Designing a minibinder against a Vibrio HPt domain-containing protein

Target sequence, from a Vibrio HPt domain-containing protein: MLVLNPKALDKMKTDVGEAHLPVLLECFIGELEEYIVLLNRTDNSDKICADISHSLKSSAASFGADALLQIAIQIDTAVKRNQTICSQKTKAKLIASLESTLAEYQRYL

Starting minibinder, 70 residues: MKIFNSSSFSRQEIIEALKIIAEGNLSPDEIIEIIDALAEKMEYLDEDSPDYAIARLIIRYLKKLLEELQ

The predicted pose of the binder on its target:
Amino acid sequence: MLVLNPKALDKMKTDVGEAHLPVLLECFIGELEEYIVLLNRTDNSDKICADISHSLKSSAASFGADALLQIAIQIDTAVKRNQTICSQKTKAKLIASLESTLAEYQRYL
Amino acid sequence: MKIFNSSSFSRQEIIEALKIIAEGNLSPDEIIEIIDALAEKMEYLDEDSPDYAIARLIIRYLKKLLEELQ
Repeated sequence: MLVLNPKALDKMKTDVGEAHLPVLLECFIGELEEYIVLLNRTDNSDKICADISHSLKSSAASFGADALLQIAIQIDTAVKRNQTICSQKTKAKLIASLESTLAEYQRYL
Repeated sequence: MKIFNSSSFSRQEIIEALKIIAEGNLSPDEIIEIIDALAEKMEYLDEDSPDYAIARLIIRYLKKLLEELQ
């Protein structure tokens, strides 16, 4: 499972033009940073985890953040089953995946 | 019953917004205009589409930039 899938970024370059990829990457990086801040400030917010996971399913897929996408799907499945989704273990996995994804896309930029 | 246009035309307003952002020197009023245009386009986009995700990301970025200018 790739943290950064270069095929998705190649497709994005084709779709929007290579000159515009840096602005899009800044937007994605900003989203990841915001989610890390939110998750570290909120202790017991199933709603925050659910909202973040919902948004990440589309953005992680579009940017090729496949490892992050898999965690977002796992949380979304738990929400659909009315399970506790923001346990300390689940939250830690999401934060760790967000942090590793952020570092990889910052290095790429 | 609208048929989504799957051609590059469906992405044109997103590309135009990216060009304007890359040029820089945006006033708060210009930022608001871009946000409103993208939000209007999102009404015609599938919520699961890449264009919807990209438009949402750009709006989030622009709202944050707008806060910094105030």

The site lies on the target's helices, where hydrophobic Met12, Val16, Val23, Leu24, Cys27, Phe28 and Phe63 sit alongside His20, several serines and acidic Asp15, Glu31 and Glu34. The binder's first helix meets the target from Asp15 to Leu24, while its third spans target Leu24 to Tyr35 and Ser55 to Phe63.

All structures and binding effects here are computed, not measured in a laboratory. Mutations are always in the binder, and each variant is built on and compared with the template, the best design so far.

1. Are alanine 22 to threonine and arginine 60 to serine likely to strengthen binding? Yes, the prediction improves, and both enter the template. On the first helix, Thr22 gains a hydrogen bond to target His20. On the third, Ser60 gives up arginine's packing against target Glu31 and Tyr35, but binder Lys64 takes over the salt bridge to target Glu34 and bonds to the backbone of Gly30. Either mutation could account for the gain.

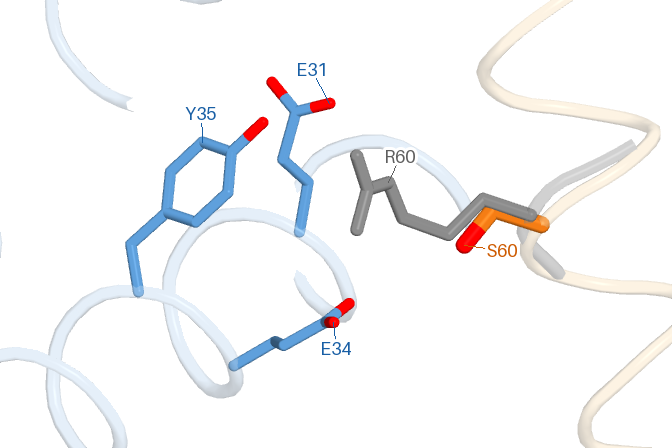
Arginine 60 (old side chain, gray) to serine (new, orange), with target Glu31, Glu34 and Tyr35 (blue). The close-ups each come from a single predicted structure, whose polar contacts are dashed; only those that persist from model to model count as bonds in the text.

2. Are leucine 18 to serine and leucine 57 to isoleucine a help, a hindrance or neither? A large predicted hindrance. Binder Leu18 covers target Val16, His20, Val23 and Leu24, whereas serine reaches only Leu24. On the third helix, Ile57 loses leucine's contact with target Phe63. Reduced hydrophobic burial is the likely cost, though the two effects cannot be separated.

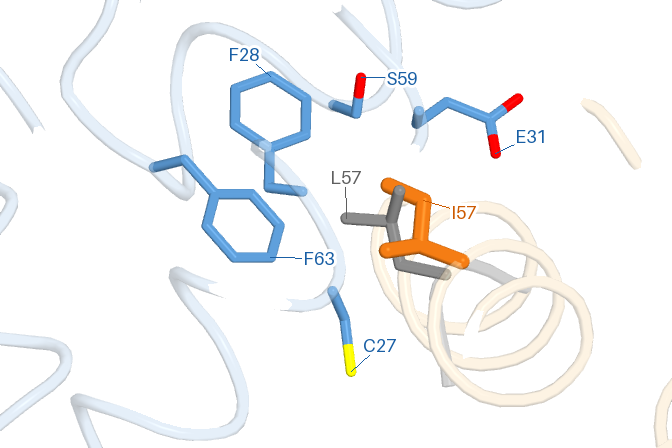
Leucine 57 to isoleucine, with target Cys27, Phe28, Glu31, Ser59 and Phe63.

3. After aspartate 48 to lysine and isoleucine 58 to glutamate, does the binder attach better? No, it is predicted to attach far less well. Binder Asp48, in a loop, grazes target Ser58, and binder Ile58 grazes target Leu24 and Cys27. Neither replacement keeps a lasting contact, and binder Ile21 leaves target Val23. A carboxylate beside this hydrophobic patch may be costly.

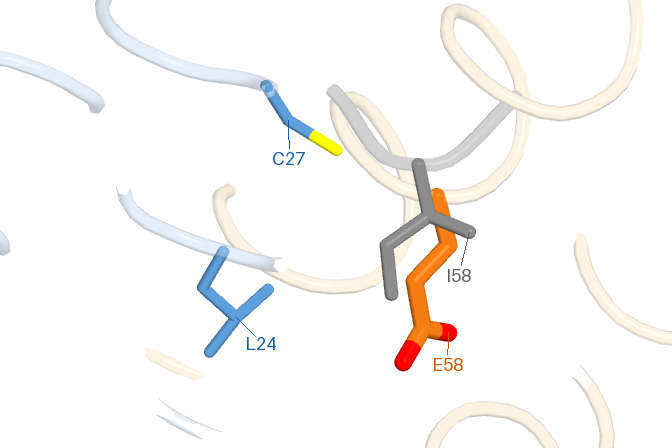
Isoleucine 58 to glutamate, with target Leu24 and Cys27.

4. How does arginine 56 to glycine affect the favourability of binding? It drops sharply in the prediction. From the third helix, Arg56 forms a salt bridge with target Glu31 and a hydrogen bond to the backbone of target Ser55. Glycine supplies neither and may also loosen the helix. A new backbone hydrogen bond from binder Glu47 to target Ser58 apparently cannot compensate.

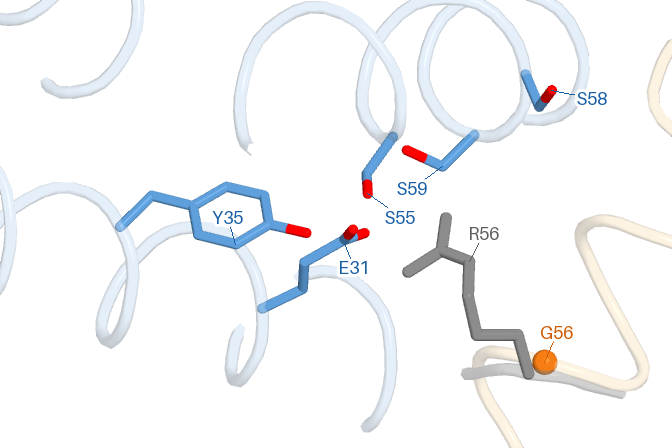
Arginine 56 to glycine, with target Glu31, Tyr35, Ser55, Ser58 and Ser59.

5. Should proline 50 to tyrosine go into affinity maturation? Yes; it boosts predicted binding and joins the template. Proline only brushes target Ser62, whereas tyrosine rests against target Met12, Asp15 and Ser62 and hydrogen-bonds to Asp15. A ring with a polar tip seems well suited to this partly hydrophobic, partly polar surface.

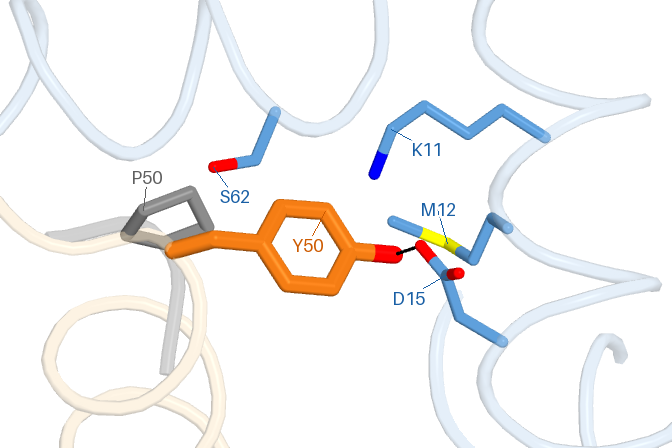
Proline 50 to tyrosine, with target Lys11, Met12, Asp15 and Ser62.

6. Are leucine 18 to isoleucine and leucine 57 to phenylalanine likely to strengthen binding? No, they are predicted to weaken it greatly. Phe57 keeps leucine's partners and adds target Ser59, but Ile18 loses target Val23 and Leu24. Binder Ile21, Ile54 and Ile58 also lose packing, and binder Arg11 nears the like-charged target Lys11. Both replacements are hydrophobic, so shape probably matters too.

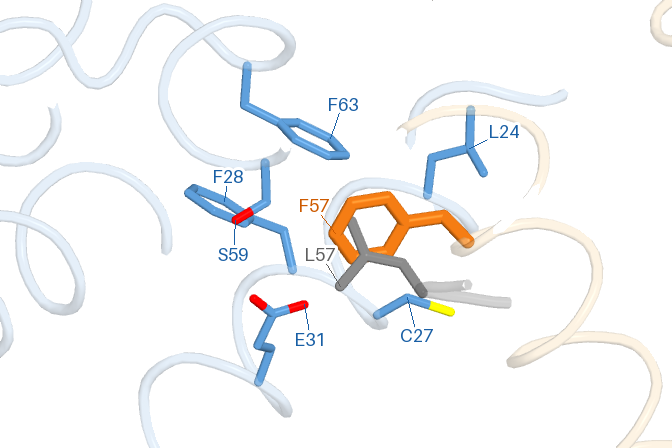
Leucine 57 to phenylalanine, with target Leu24, Cys27, Phe28, Glu31, Ser59 and Phe63.

7. What is the verdict on alanine 53 to leucine: help, hindrance or neither? A hindrance to modelled binding. Leucine keeps target Ser58 and adds Ser59, yet target Asp15 loses its salt bridge with binder Arg11 and its hydrogen bond with binder Tyr50. Binder Ile54 also parts from target Phe63. The extra bulk may nudge the binder out of position.

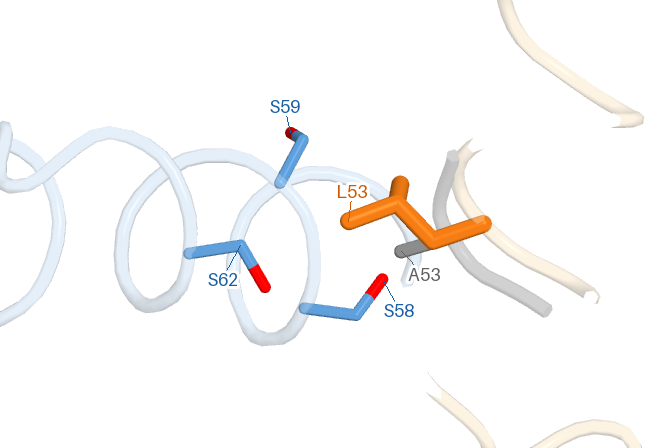
Alanine 53 to leucine, with target Ser58, Ser59 and Ser62.

8. Does the binder attach better after isoleucine 15 to threonine and glutamate 47 to aspartate? No, it is expected to attach less well. Binder Ile15 sits against target Val16, which the smaller, more polar threonine only skims. In the loop, Asp47 turns a faint contact with target His54 into a hydrogen bond. The lost packing plausibly outweighs that gain.

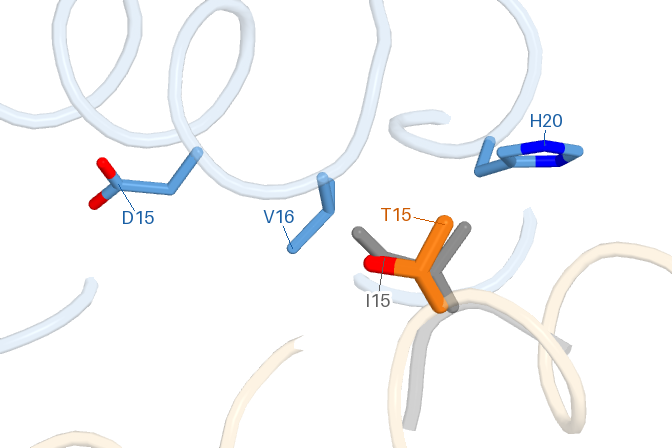
Isoleucine 15 to threonine, with target Asp15, Val16 and His20.

9. How does tyrosine 61 to histidine affect the favourability of binding? It is essentially unchanged in the prediction, and the template keeps tyrosine. Either ring lies against target Cys27, and binder Arg56 gains packing with target Ser55. This third-helix position seems to accept the smaller ring.

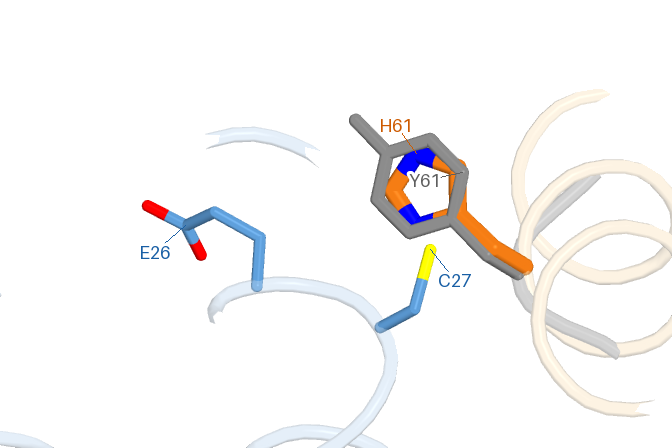
Tyrosine 61 to histidine, with target Glu26 and Cys27.

10. Should isoleucine 15 to methionine, alanine 17 to glutamine and threonine 22 to serine be carried forward? No; together they severely undermine predicted binding. Met15 still meets target Val16, Ser22 still bonds to target His20, and position 17 stays out of contact. Binder Ile21 does lose target Val23, but the contacts hardly explain so large a fall.

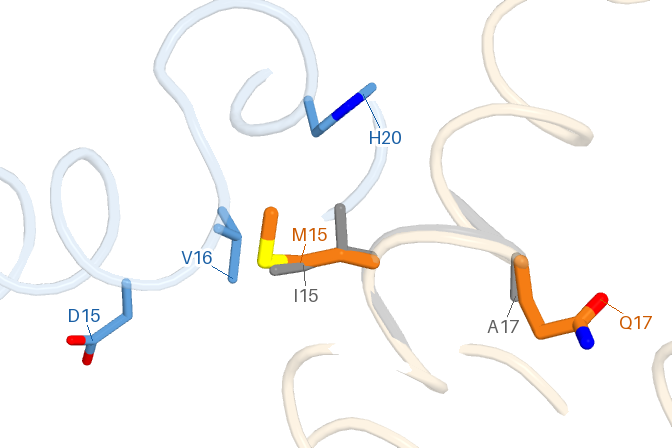
Isoleucine 15 to methionine and alanine 17 to glutamine, with target Asp15, Val16 and His20.

11. Are glutamate 47 to leucine, tyrosine 50 to histidine and leucine 57 to arginine likely to strengthen binding? No, predicted binding is far weaker. The variant cannot be placed reliably on the target, so its contacts are unknown. Possible causes include putting a charge where Leu57 meets target Cys27, Phe28 and Phe63, and shortening Tyr50's reach toward target Asp15.

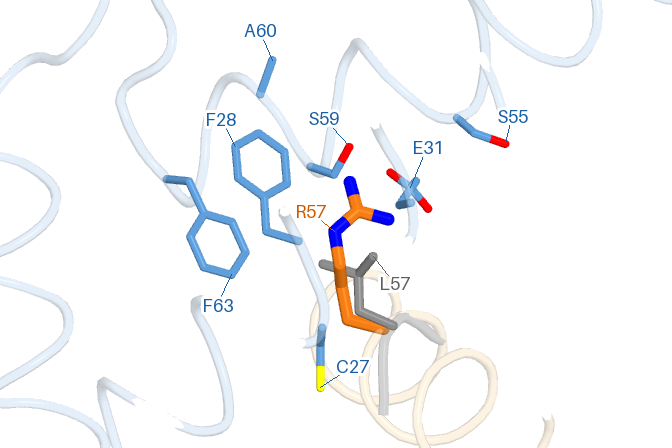
Leucine 57 to arginine, overlaid on the template's pose, with target Cys27, Phe28, Glu31 and Phe63 among the residues drawn.

12. Do tyrosine 50 to tryptophan, isoleucine 54 to leucine and arginine 56 to lysine help, hinder or do neither? They greatly hinder computed binding. Trp50 gains target Phe63 but loses Asp15, while Leu54 keeps target Leu24 but loses Phe63. Lys56, though still positive, makes neither the salt bridge to target Glu31 nor the backbone bond to Ser55. Binder Leu18 and Ile58 lose packing too. Similar chemistry apparently does not ensure the same geometry.

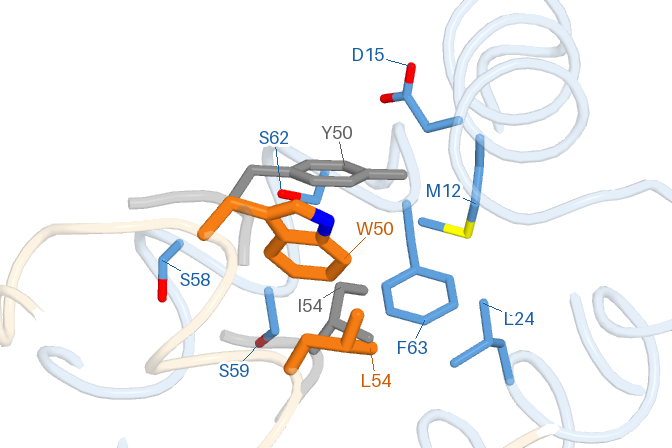
Tyrosine 50 to tryptophan and isoleucine 54 to leucine, with target residues including Met12, Asp15, Leu24, Ser62 and Phe63.

13. With isoleucine 15 to methionine alone, does the binder attach better? No, it is modelled as attaching less well. Contact with target Val16 remains, but binder Leu57 loses target Phe28. Branched isoleucine may seat the binder more firmly than flexible methionine. The milder loss suggests that the other mutations in variant 10 add to the damage there.

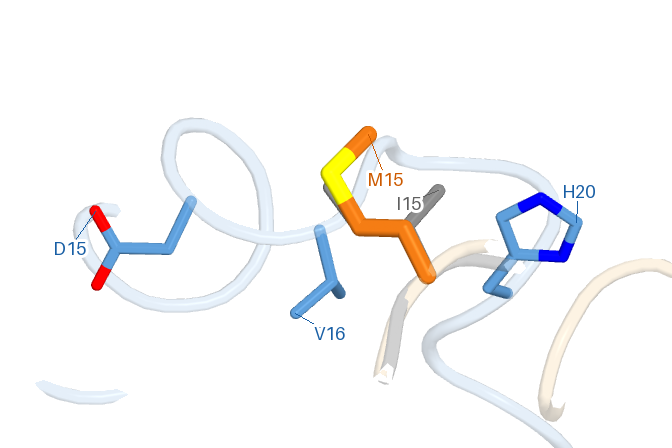
Isoleucine 15 to methionine, with target Asp15, Val16 and His20.

14. What does isoleucine 54 to threonine do to the favourability of binding? It falls steeply in the prediction. Threonine keeps target Leu24 but loses Phe63, and binder Tyr50 no longer hydrogen-bonds to target Asp15. A hydroxyl is probably a poor match for the nonpolar surroundings of position 54.

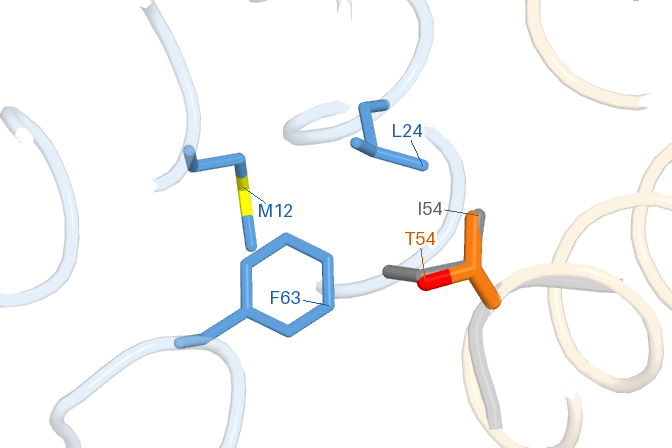
Isoleucine 54 to threonine, with target Met12, Leu24 and Phe63.

15. Should isoleucine 15 to phenylalanine and leucine 18 to asparagine go into affinity maturation? No; they badly undermine predicted binding. Phe15 keeps target Val16 and adds Asp15, but Asn18 retains only target Leu24, as serine does in variant 2. Binder Thr22 picks up target Val23, while binder Arg11 approaches the positive target Lys11. Losing leucine's broad coverage is a plausible cause.

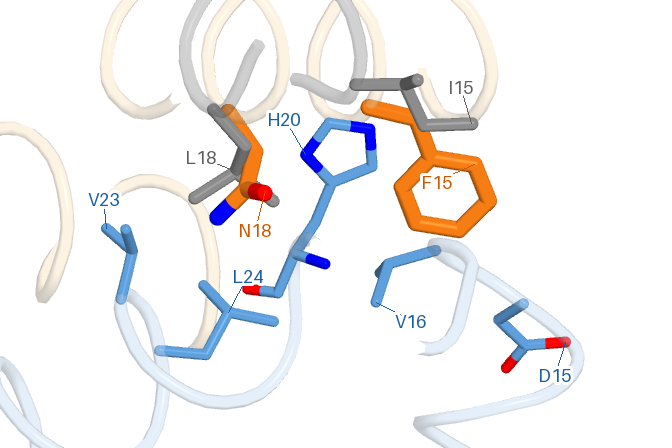
Leucine 18 to asparagine and isoleucine 15 to phenylalanine, with target Asp15, Val16, His20, Val23 and Leu24.

16. Are isoleucine 20 to lysine, isoleucine 21 to valine and lysine 41 to alanine likely to strengthen binding? Yes, the prediction improves, and all enter the template. Val21 preserves the contact with target Val23, while positions 20 and 41, on the first and second helices, have no lasting target contact before or after. Binder Ile54 even loses target Phe63, so the contacts do not explain the gain.

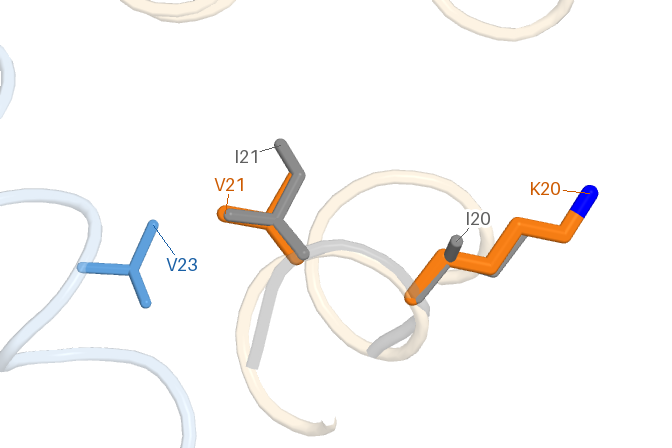
Isoleucine 21 to valine and isoleucine 20 to lysine, with target Val23.

The best design combines the mutations of variants 1, 5 and 16, has a confidently modelled interface, and is predicted to bind far better than the start: MKIFNSSSFSRQEIIEALKKVTEGNLSPDEIIEIIDALAEAMEYLDEDSYDYAIARLIISYLKKLLEELQ

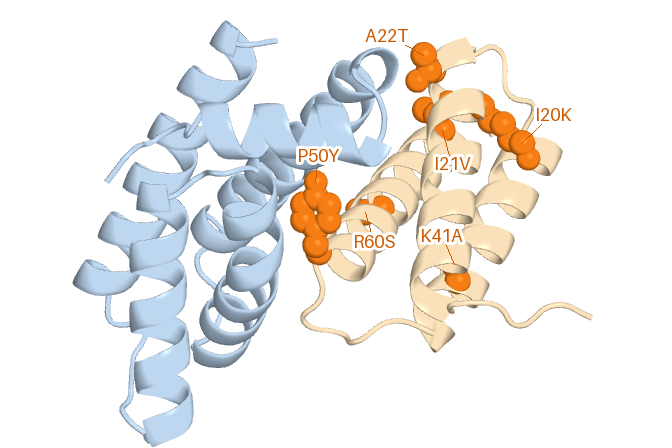
The final complex, with the target pale blue, the binder pale orange and side chains that differ from the start as orange spheres.

On the binder's first helix, the predictions favour isoleucine at 15 against target Val16, leucine at 18 across target Val16, His20, Val23 and Leu24, and valine or isoleucine at 21 against target Val23. On the third, they favour a small residue at 53, isoleucines at 54 and 58 against target Leu24, and leucine at 57 against target Cys27, Phe28 and Phe63. Position 61 accepts tyrosine or histidine. Preferences at 18, 21, 57 and 58 are less certain because they rest on combined mutations.

Among polar contacts, the clearest support is for binder Tyr50 bonding to target Asp15 and binder Arg56 engaging target Glu31 and the Ser55 backbone. The best design also pairs binder Arg11, Thr22 and Lys64 with target Asp15, His20 and Glu34, respectively. The predictions argue against polar or charged residues facing the hydrophobic patch, extra bulk at 53, methionine at 15 and removing the arginine at 56.